Engineer: How does a helix grip a sheet where small hydrophobic patches lie among hydroxyl groups and long, charged side chains? That is the problem for a 67-residue minibinder against a DUF5666 domain-containing protein from Methylobacteriaceae.

The target sequence: MKPSILALALVLALPVAANAQGHSHKGPNGGELVDVAGGHAEFVDTPTEIALHLSDEDGKPVSAKGATGKATILSGGKTETVDLAPTGTKLAGALTKPLASGDKVVVSARTADGRKIQVRHVER

The starting binder: DSAEARDALRHLYGILRRAQREHAGYAEGRPSEKYTEDDLEEIIAITQSFITLLIQDYEEKARRAAQ

Co-folded model of the target and the binder:
Amino acid sequence: MKPSILALALVLALPVAANAQGHSHKGPNGGELVDVAGGHAEFVDTPTEIALHLSDEDGKPVSAKGATGKATILSGGKTETVDLAPTGTKLAGALTKPLASGDKVVVSARTADGRKIQVRHVER
Amino acid sequence: DSAEARDALRHLYGILRRAQREHAGYAEGRPSEKYTEDDLEEIIAITQSFITLLIQDYEEKARRAAQ
């Protein structure tokens, strides 16, 4: 089983560098701040909301106007998606239930100027 | 637990294969009826990211179980 999983990952040419997330640290909104193309993004969740806060290379919040995004959640072997809408300097969407410990989230977003952002998160 | 992770990986690899096949259709003049080429590129990237996260999680658990 394990060799088959590793072989499938290698055969599918998962270029780890293309999916590699940069270094992370605590952001000004209490979430996980990571480097992305053109600046930073901060993932924050509450019991009712997933949010991705956008900032420039200097850490200054930037408008999310015209941006689009989606969070895909893998929980207990099942997936669901949450559409994220621009609100001020964040992309945000409603949760119907809080993220559970161990839930995996991938946020895929596109800024108004065409930059693609992907952020990975594992809920504690 | 490990059975759930294995089932999730199998499901994700199925999604990836199907998305890659549909994406390749654009070069063959067979565009997807449901997804744009950009949609399929996004699906592929998201699916690859989840596979990465699950493999890392599975390998960590296997390492701990071997101690």

Analyst: It has to cover the nonpolar surface without stranding the polar groups. Every structure and every effect on binding here comes from computational prediction, with nothing measured.

Engineer: Ser49, on the binder's second helix, hydrogen-bonds to target Gln118 and touches Val106 and Arg120. What does S49Q do?

Analyst: Computed binding goes down, and the binder has no reliable placement. Glutamine may be too long for the space serine occupies.

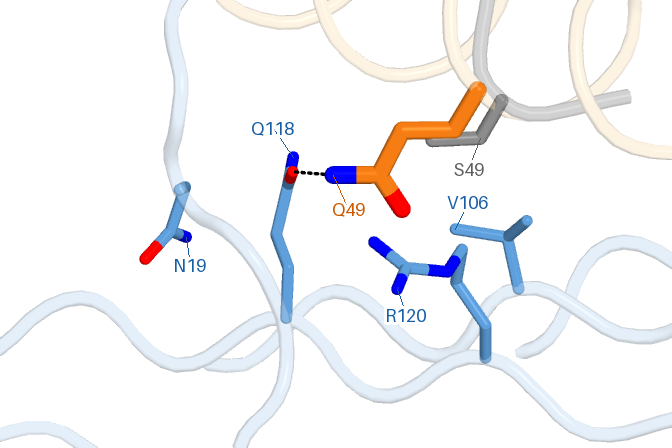
S49Q near target Val106, Gln118 and Arg120, with the old side chain gray, the new one orange and target residues blue. These views use one predicted model apiece and draw its polar contacts as dashes; the text counts only contacts that most of the models share.

Engineer: And Q48R+F50Y? Gln48 grazes target Leu14 and Pro15, while Phe50 lies against target Thr72, Leu74, Lys104, Val105 and Val106.

Analyst: The pair is predicted to be very damaging, with no clear binding mode. Burying a tyrosine hydroxyl could be costly, but the arginine may also contribute.

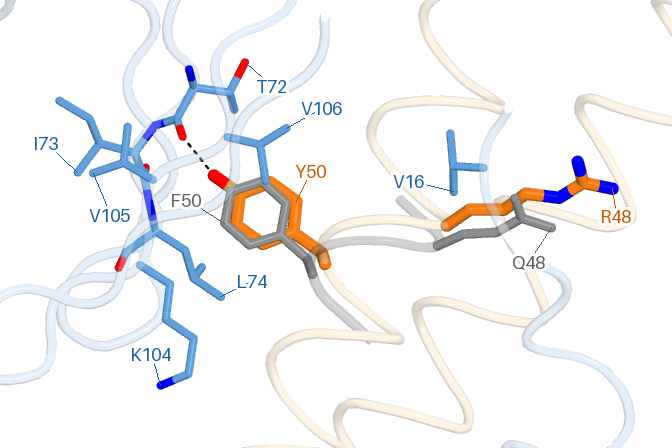
Q48R+F50Y near target Val16, Thr72, Leu74, Lys104 and Val106.

Engineer: Glu59 only brushes target Leu6. What about E59M?

Analyst: It is predicted to be tolerated, without gain. The binder shifts and methionine finds no lasting partner. The starting sequence remains the working design.

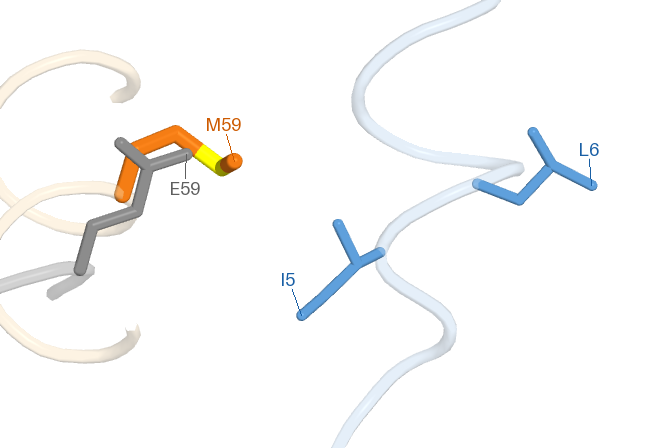
E59M near target Ile5 and Leu6.

Engineer: Glu42 rests on target Ser108 and hydrogen-bonds to it. What happens with E42K?

Analyst: Computed binding drops sharply, and the pose becomes uncertain. Target Lys70, Arg110 and Lys116 are nearby and probably repel another positive charge.

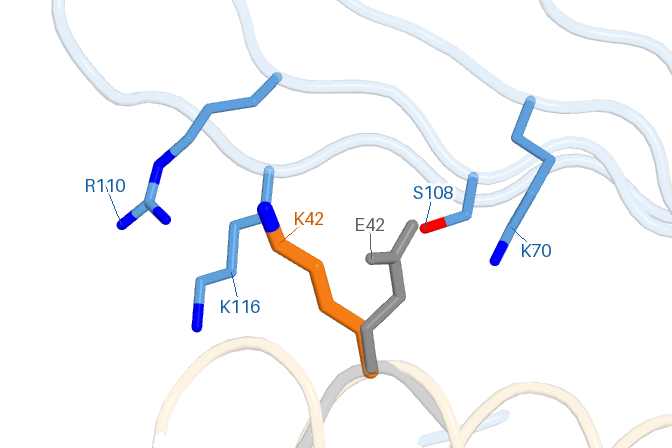
E42K laid onto the earlier pose, near target Lys70, Ser108, Arg110 and Lys116.

Engineer: Leu53 contacts target Lys104 and Arg120. How does L53M fare?

Analyst: It is predicted to stabilize the complex greatly and enters the working design. Methionine keeps both partners, perhaps fitting their long aliphatic stems better than branched leucine. Binder Glu4 now touches target Gly76 and hydrogen-bonds to the Gly77 backbone. Binder Glu42 loses its hydrogen bond, and binder Ser49 leaves target Val106.

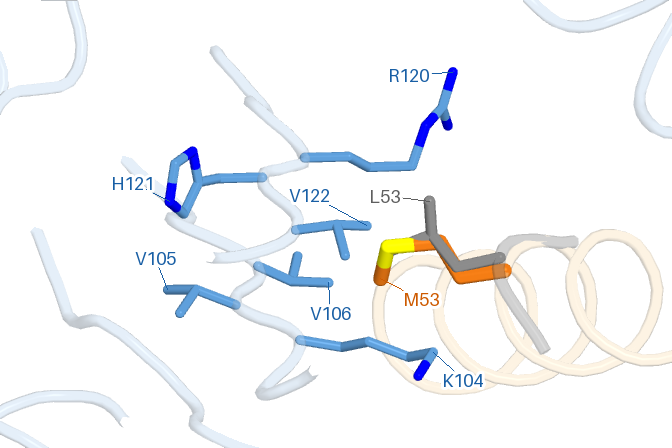
L53M near target Lys104, Arg120 and His121.

Engineer: Glu42 still leans on target Ser108. What does E42Y give?

Analyst: A large fall in computed binding, with no dependable pose. A bulky, neutral ring seems a poor substitute for a carboxylate in these basic surroundings.

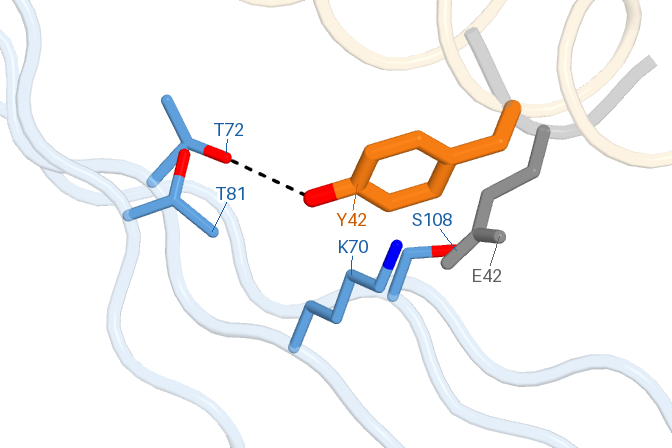
E42Y near target Lys70, Thr72 and Ser108.

Engineer: Leu54 sits against target Leu74 and Lys104. And L54Y?

Analyst: Computed binding is about level, so leucine stays. Tyrosine keeps both partners, suggesting room for a ring, although the binder loses Glu4's hydrogen bond and Glu42's contact with target Ser108.

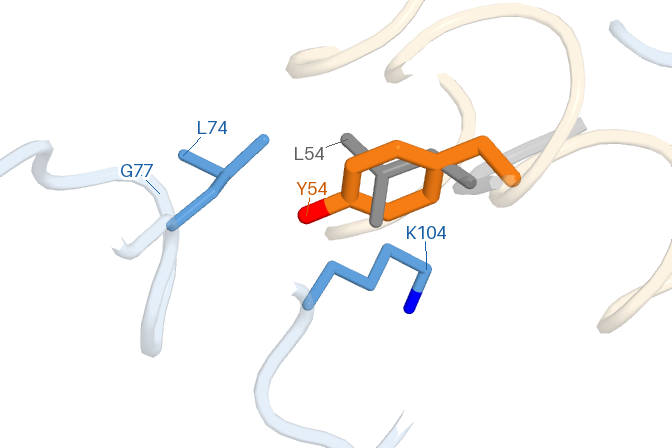
L54Y near target Leu74, Gly77 and Lys104.

Engineer: Ile46 touches target Thr72 and Val106. What about I46L?

Analyst: That is predicted to destabilize the complex. Leucine meets the same residues and binder Asp57 gains contact with target Lys104, while the same Glu4 and Glu42 interactions disappear. Those losses are tolerated with L54Y, so the contacts don't explain the decline. Branching next to the backbone may matter here.

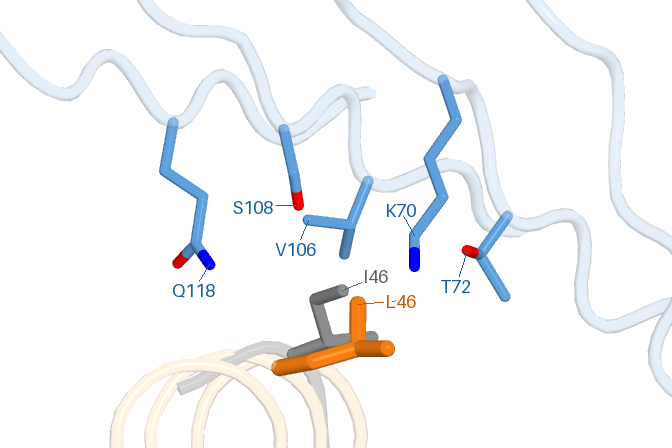
I46L near target Thr72, Val106 and Ser108.

Engineer: Glu59 has no regular partner in the working design. What does E59R do?

Analyst: The charge reversal is predicted to be tolerated, with no gain to carry forward. Arginine also makes no lasting target contact, which probably explains the indifference.

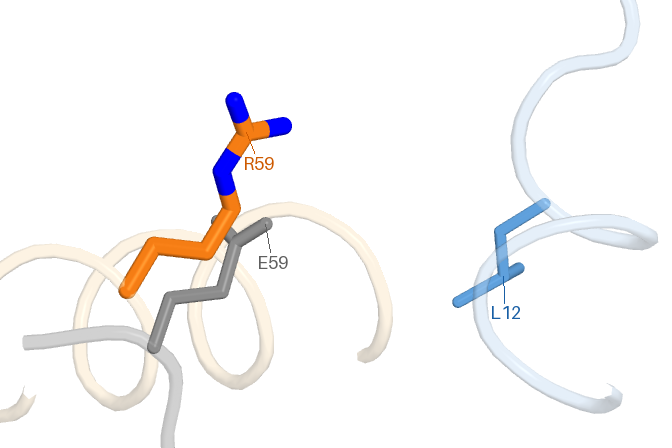
E59R with target Leu12.

Engineer: How about I46F, replacing the isoleucine over target Thr72 and Val106?

Analyst: It is predicted to be severely damaging. No convincing arrangement emerges, plausibly because the ring is too large to fit between helix and sheet.

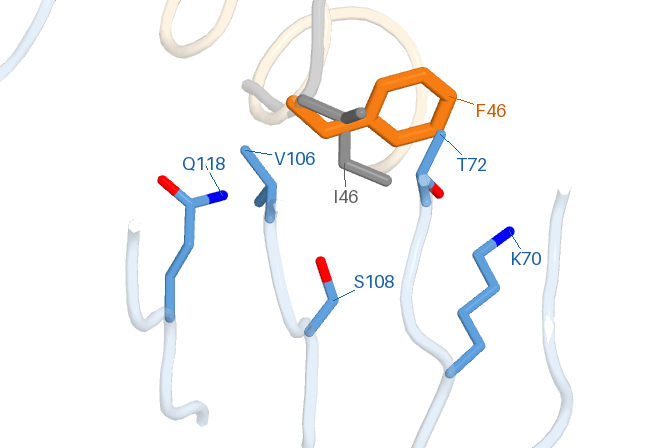
I46F near target Thr72, Val106 and Ser108.

Engineer: Tyr58 makes no persistent target contact. What follows from Y58L?

Analyst: Computed binding hardly moves, and tyrosine stays. Leucine makes no lasting contact either. Binder Glu4 loses its hydrogen bond and binder Asp38 its salt bridge to target Lys116, so neither appears essential.

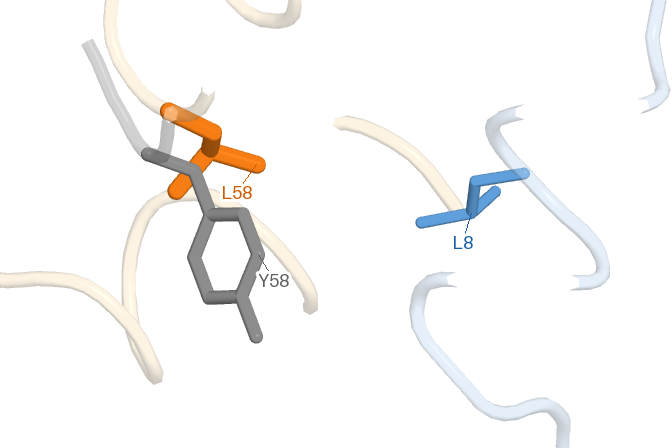
Y58L with target Leu8.

Engineer: Met53 lies along target Lys104 and Arg120. And M53N?

Analyst: It is predicted to destabilize the complex badly, leaving the binder's position unresolved. Short, polar asparagine presumably cannot cover those stems as methionine or leucine does.

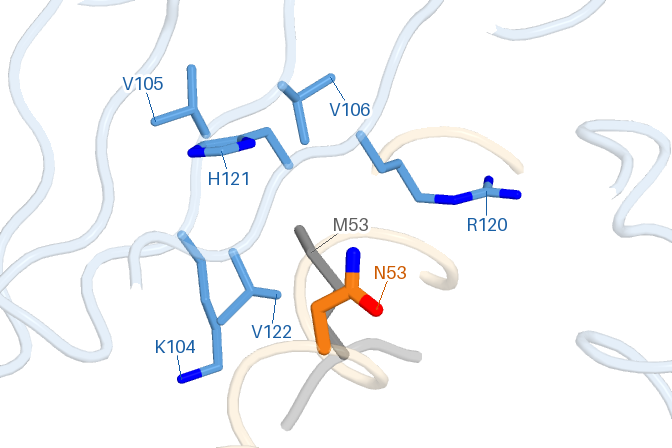
M53N laid onto the earlier pose, near target Lys104, Arg120 and His121.

Engineer: What about E42A+L54F, with Glu42 on target Ser108 and Leu54 on target Leu74 and Lys104?

Analyst: Computed binding goes far down. Phe54 keeps both partners, but Ala42 has none. The binder shifts, bringing its Ser49 onto target Val106 and its Glu4 off target Gly76 and Gly77. Since tyrosine is tolerated at 54, I suspect the missing glutamate, though this design doesn't isolate it.

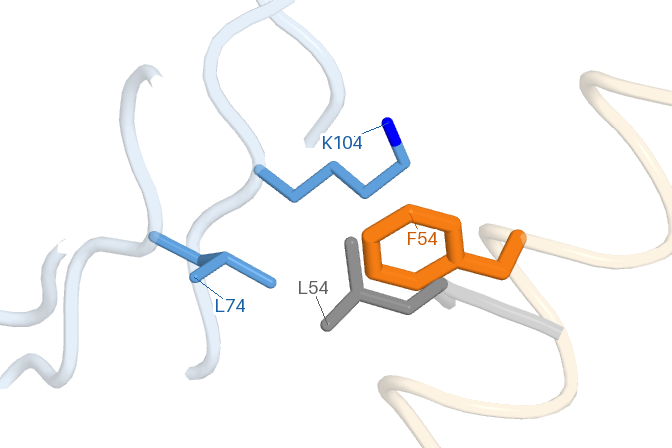
L54F near target Leu74 and Lys104.

Engineer: Phe50 spans target Thr72, Leu74 and Lys104 through Val106. How does F50V fare?

Analyst: Computed binding falls steeply, with no trustworthy pose. Valine is probably too short to reach this patch.

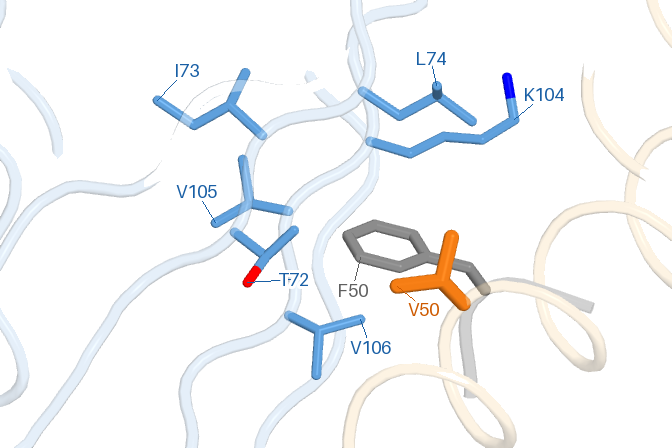
F50V near target Thr72, Leu74, Lys104 and Val106.

Engineer: And E42G, where the glutamate touches target Ser108?

Analyst: It is predicted to be damaging. Glycine doesn't engage the target, and binder Glu4 loses its hydrogen bond. Like lysine, tyrosine and alanine at 42, glycine removes the negative charge, a likely common cause, and it may also loosen the helix.

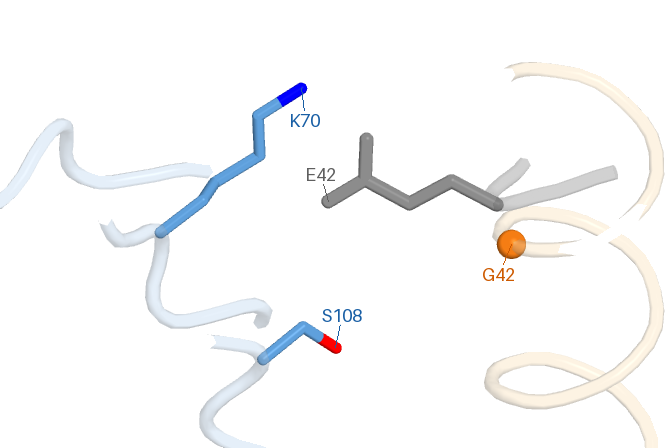
E42G shown with target Lys70 and Ser108.

Engineer: What comes of Y13I+E42Y? Tyr13, on the binder's first helix, has no consistent partner in the working design, and Glu42 rests against target Ser108.

Analyst: The combination is predicted to be very damaging, and the binder cannot be placed with confidence. E42Y alone already causes a large computed drop, so it may account for this one, leaving the effect of Y13I unknown.

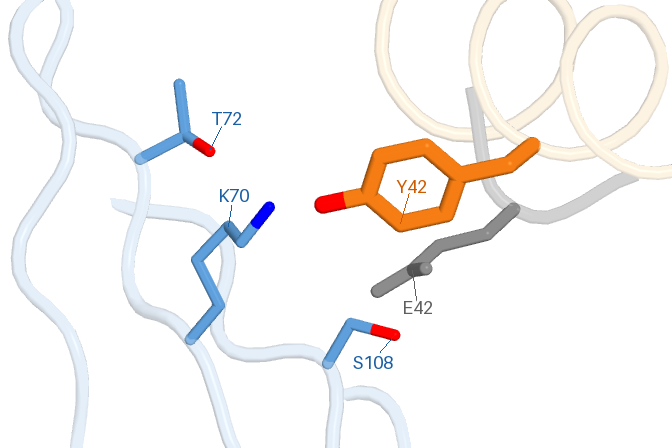
E42Y shown with target Lys70, Thr72 and Ser108.

Engineer: What about I46T+L54V? Ile46 contacts target Thr72 and Val106, and Leu54 contacts target Leu74 and Lys104.

Analyst: The pair is predicted to be highly advantageous, and both join the working design. Thr46 keeps its partners and hydrogen-bonds to target Ser108, while Val54 touches only target Lys104. The binder shifts: its His11 meets target Lys78 and hydrogen-bonds to Thr79, its Tyr13 bonds to the target's Ala9 backbone, and its Glu4 lets go. Threonine may suit the site by combining isoleucine's branching with a hydroxyl, but neither substitution can take sole credit.

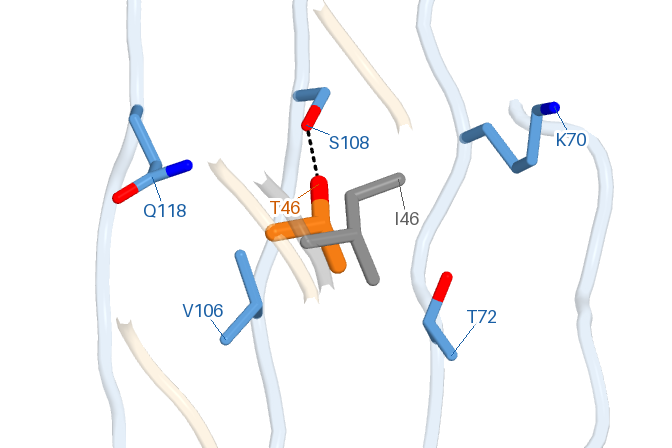
I46T near target Thr72, Val106 and Ser108.

Engineer: And Y13S+T46H? Tyr13 touches target Leu8 and Leu12 and bonds to the Leu8 and Ala9 backbone, while Thr46 engages target Thr72, Val106 and Ser108.

Analyst: Together they are predicted to destabilize the complex strongly, and no settled pose remains. Serine may give up the ring's packing, histidine may crowd the sheet, or both.

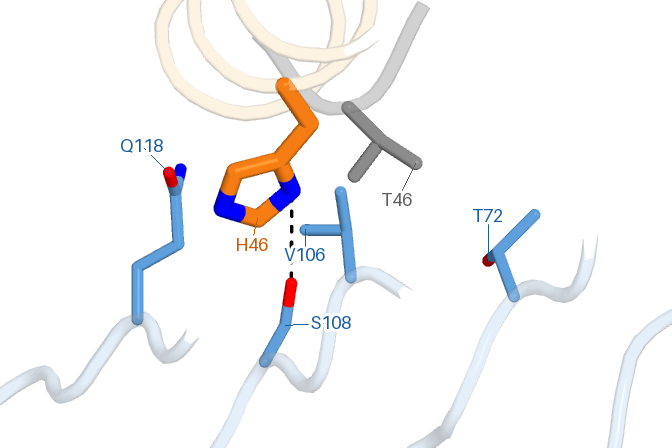
T46H near target Thr72, Val106 and Ser108.

Engineer: Phe50 now covers target Thr72 through Leu74 and Lys104 through Val106. What does F50L do?

Analyst: Computed binding goes up, and leucine is kept. It touches just target Lys104 and Val106, but the binder moves so that its Ala8 and Leu12 reach target Leu74 and its His11 presses on target Thr79. Binder Tyr13 loses its bond to target Ala9 and its contact with target Leu12. Leucine may offer the reach valine lacks while leaving room for the first helix.

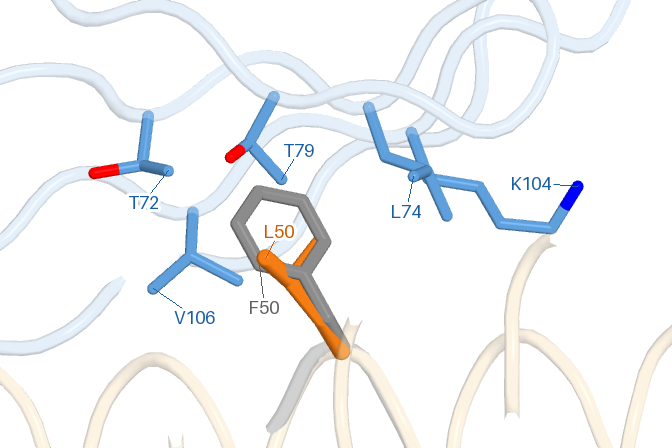
F50L with the old binder laid onto the new pose, near target Leu74, Thr79, Lys104 and Val106.

Engineer: Which design comes out best overall?

Analyst: The one carrying I46T+F50L+L53M+L54V, with a confidently modelled interface and computed binding far above the start.

Its sequence: DSAEARDALRHLYGILRRAQREHAGYAEGRPSEKYTEDDLEEIIATTQSLITMVIQDYEEKARRAAQ

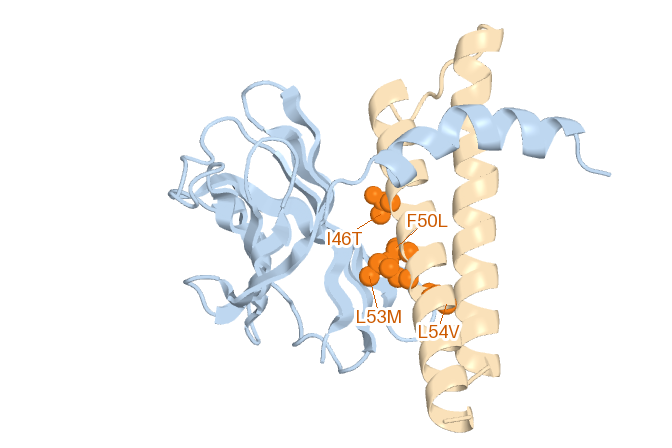
The final complex, with the target pale blue, the binder pale orange and side chains that differ from the start as orange spheres.

Engineer: So what does this target want from a binder?

Analyst: The predictions favor a second helix that fits closely against the sheet. They favor glutamate at 42, which ends up touching target Ser108 and forming a salt bridge with Lys70, and a compact, beta-branched residue at 46 over target Thr72 and Val106. Serine suits 49, bonding to target Gln118. Leucine at 50 and methionine at 53 cover target Val106 and the stems of Lys104 and Arg120, and binder Val54 and Asp57 also meet that lysine, the aspartate through a salt bridge. From the first helix, Ala8 and Leu12 cover target Leu74, and His11 bonds to target Thr79.

They argue against removing the acid at 42, putting leucine or a ring at 46, lengthening 49 to glutamine, shrinking 50 to valine or making 53 short and polar. The substitutions at 58 and 59 make little predicted difference.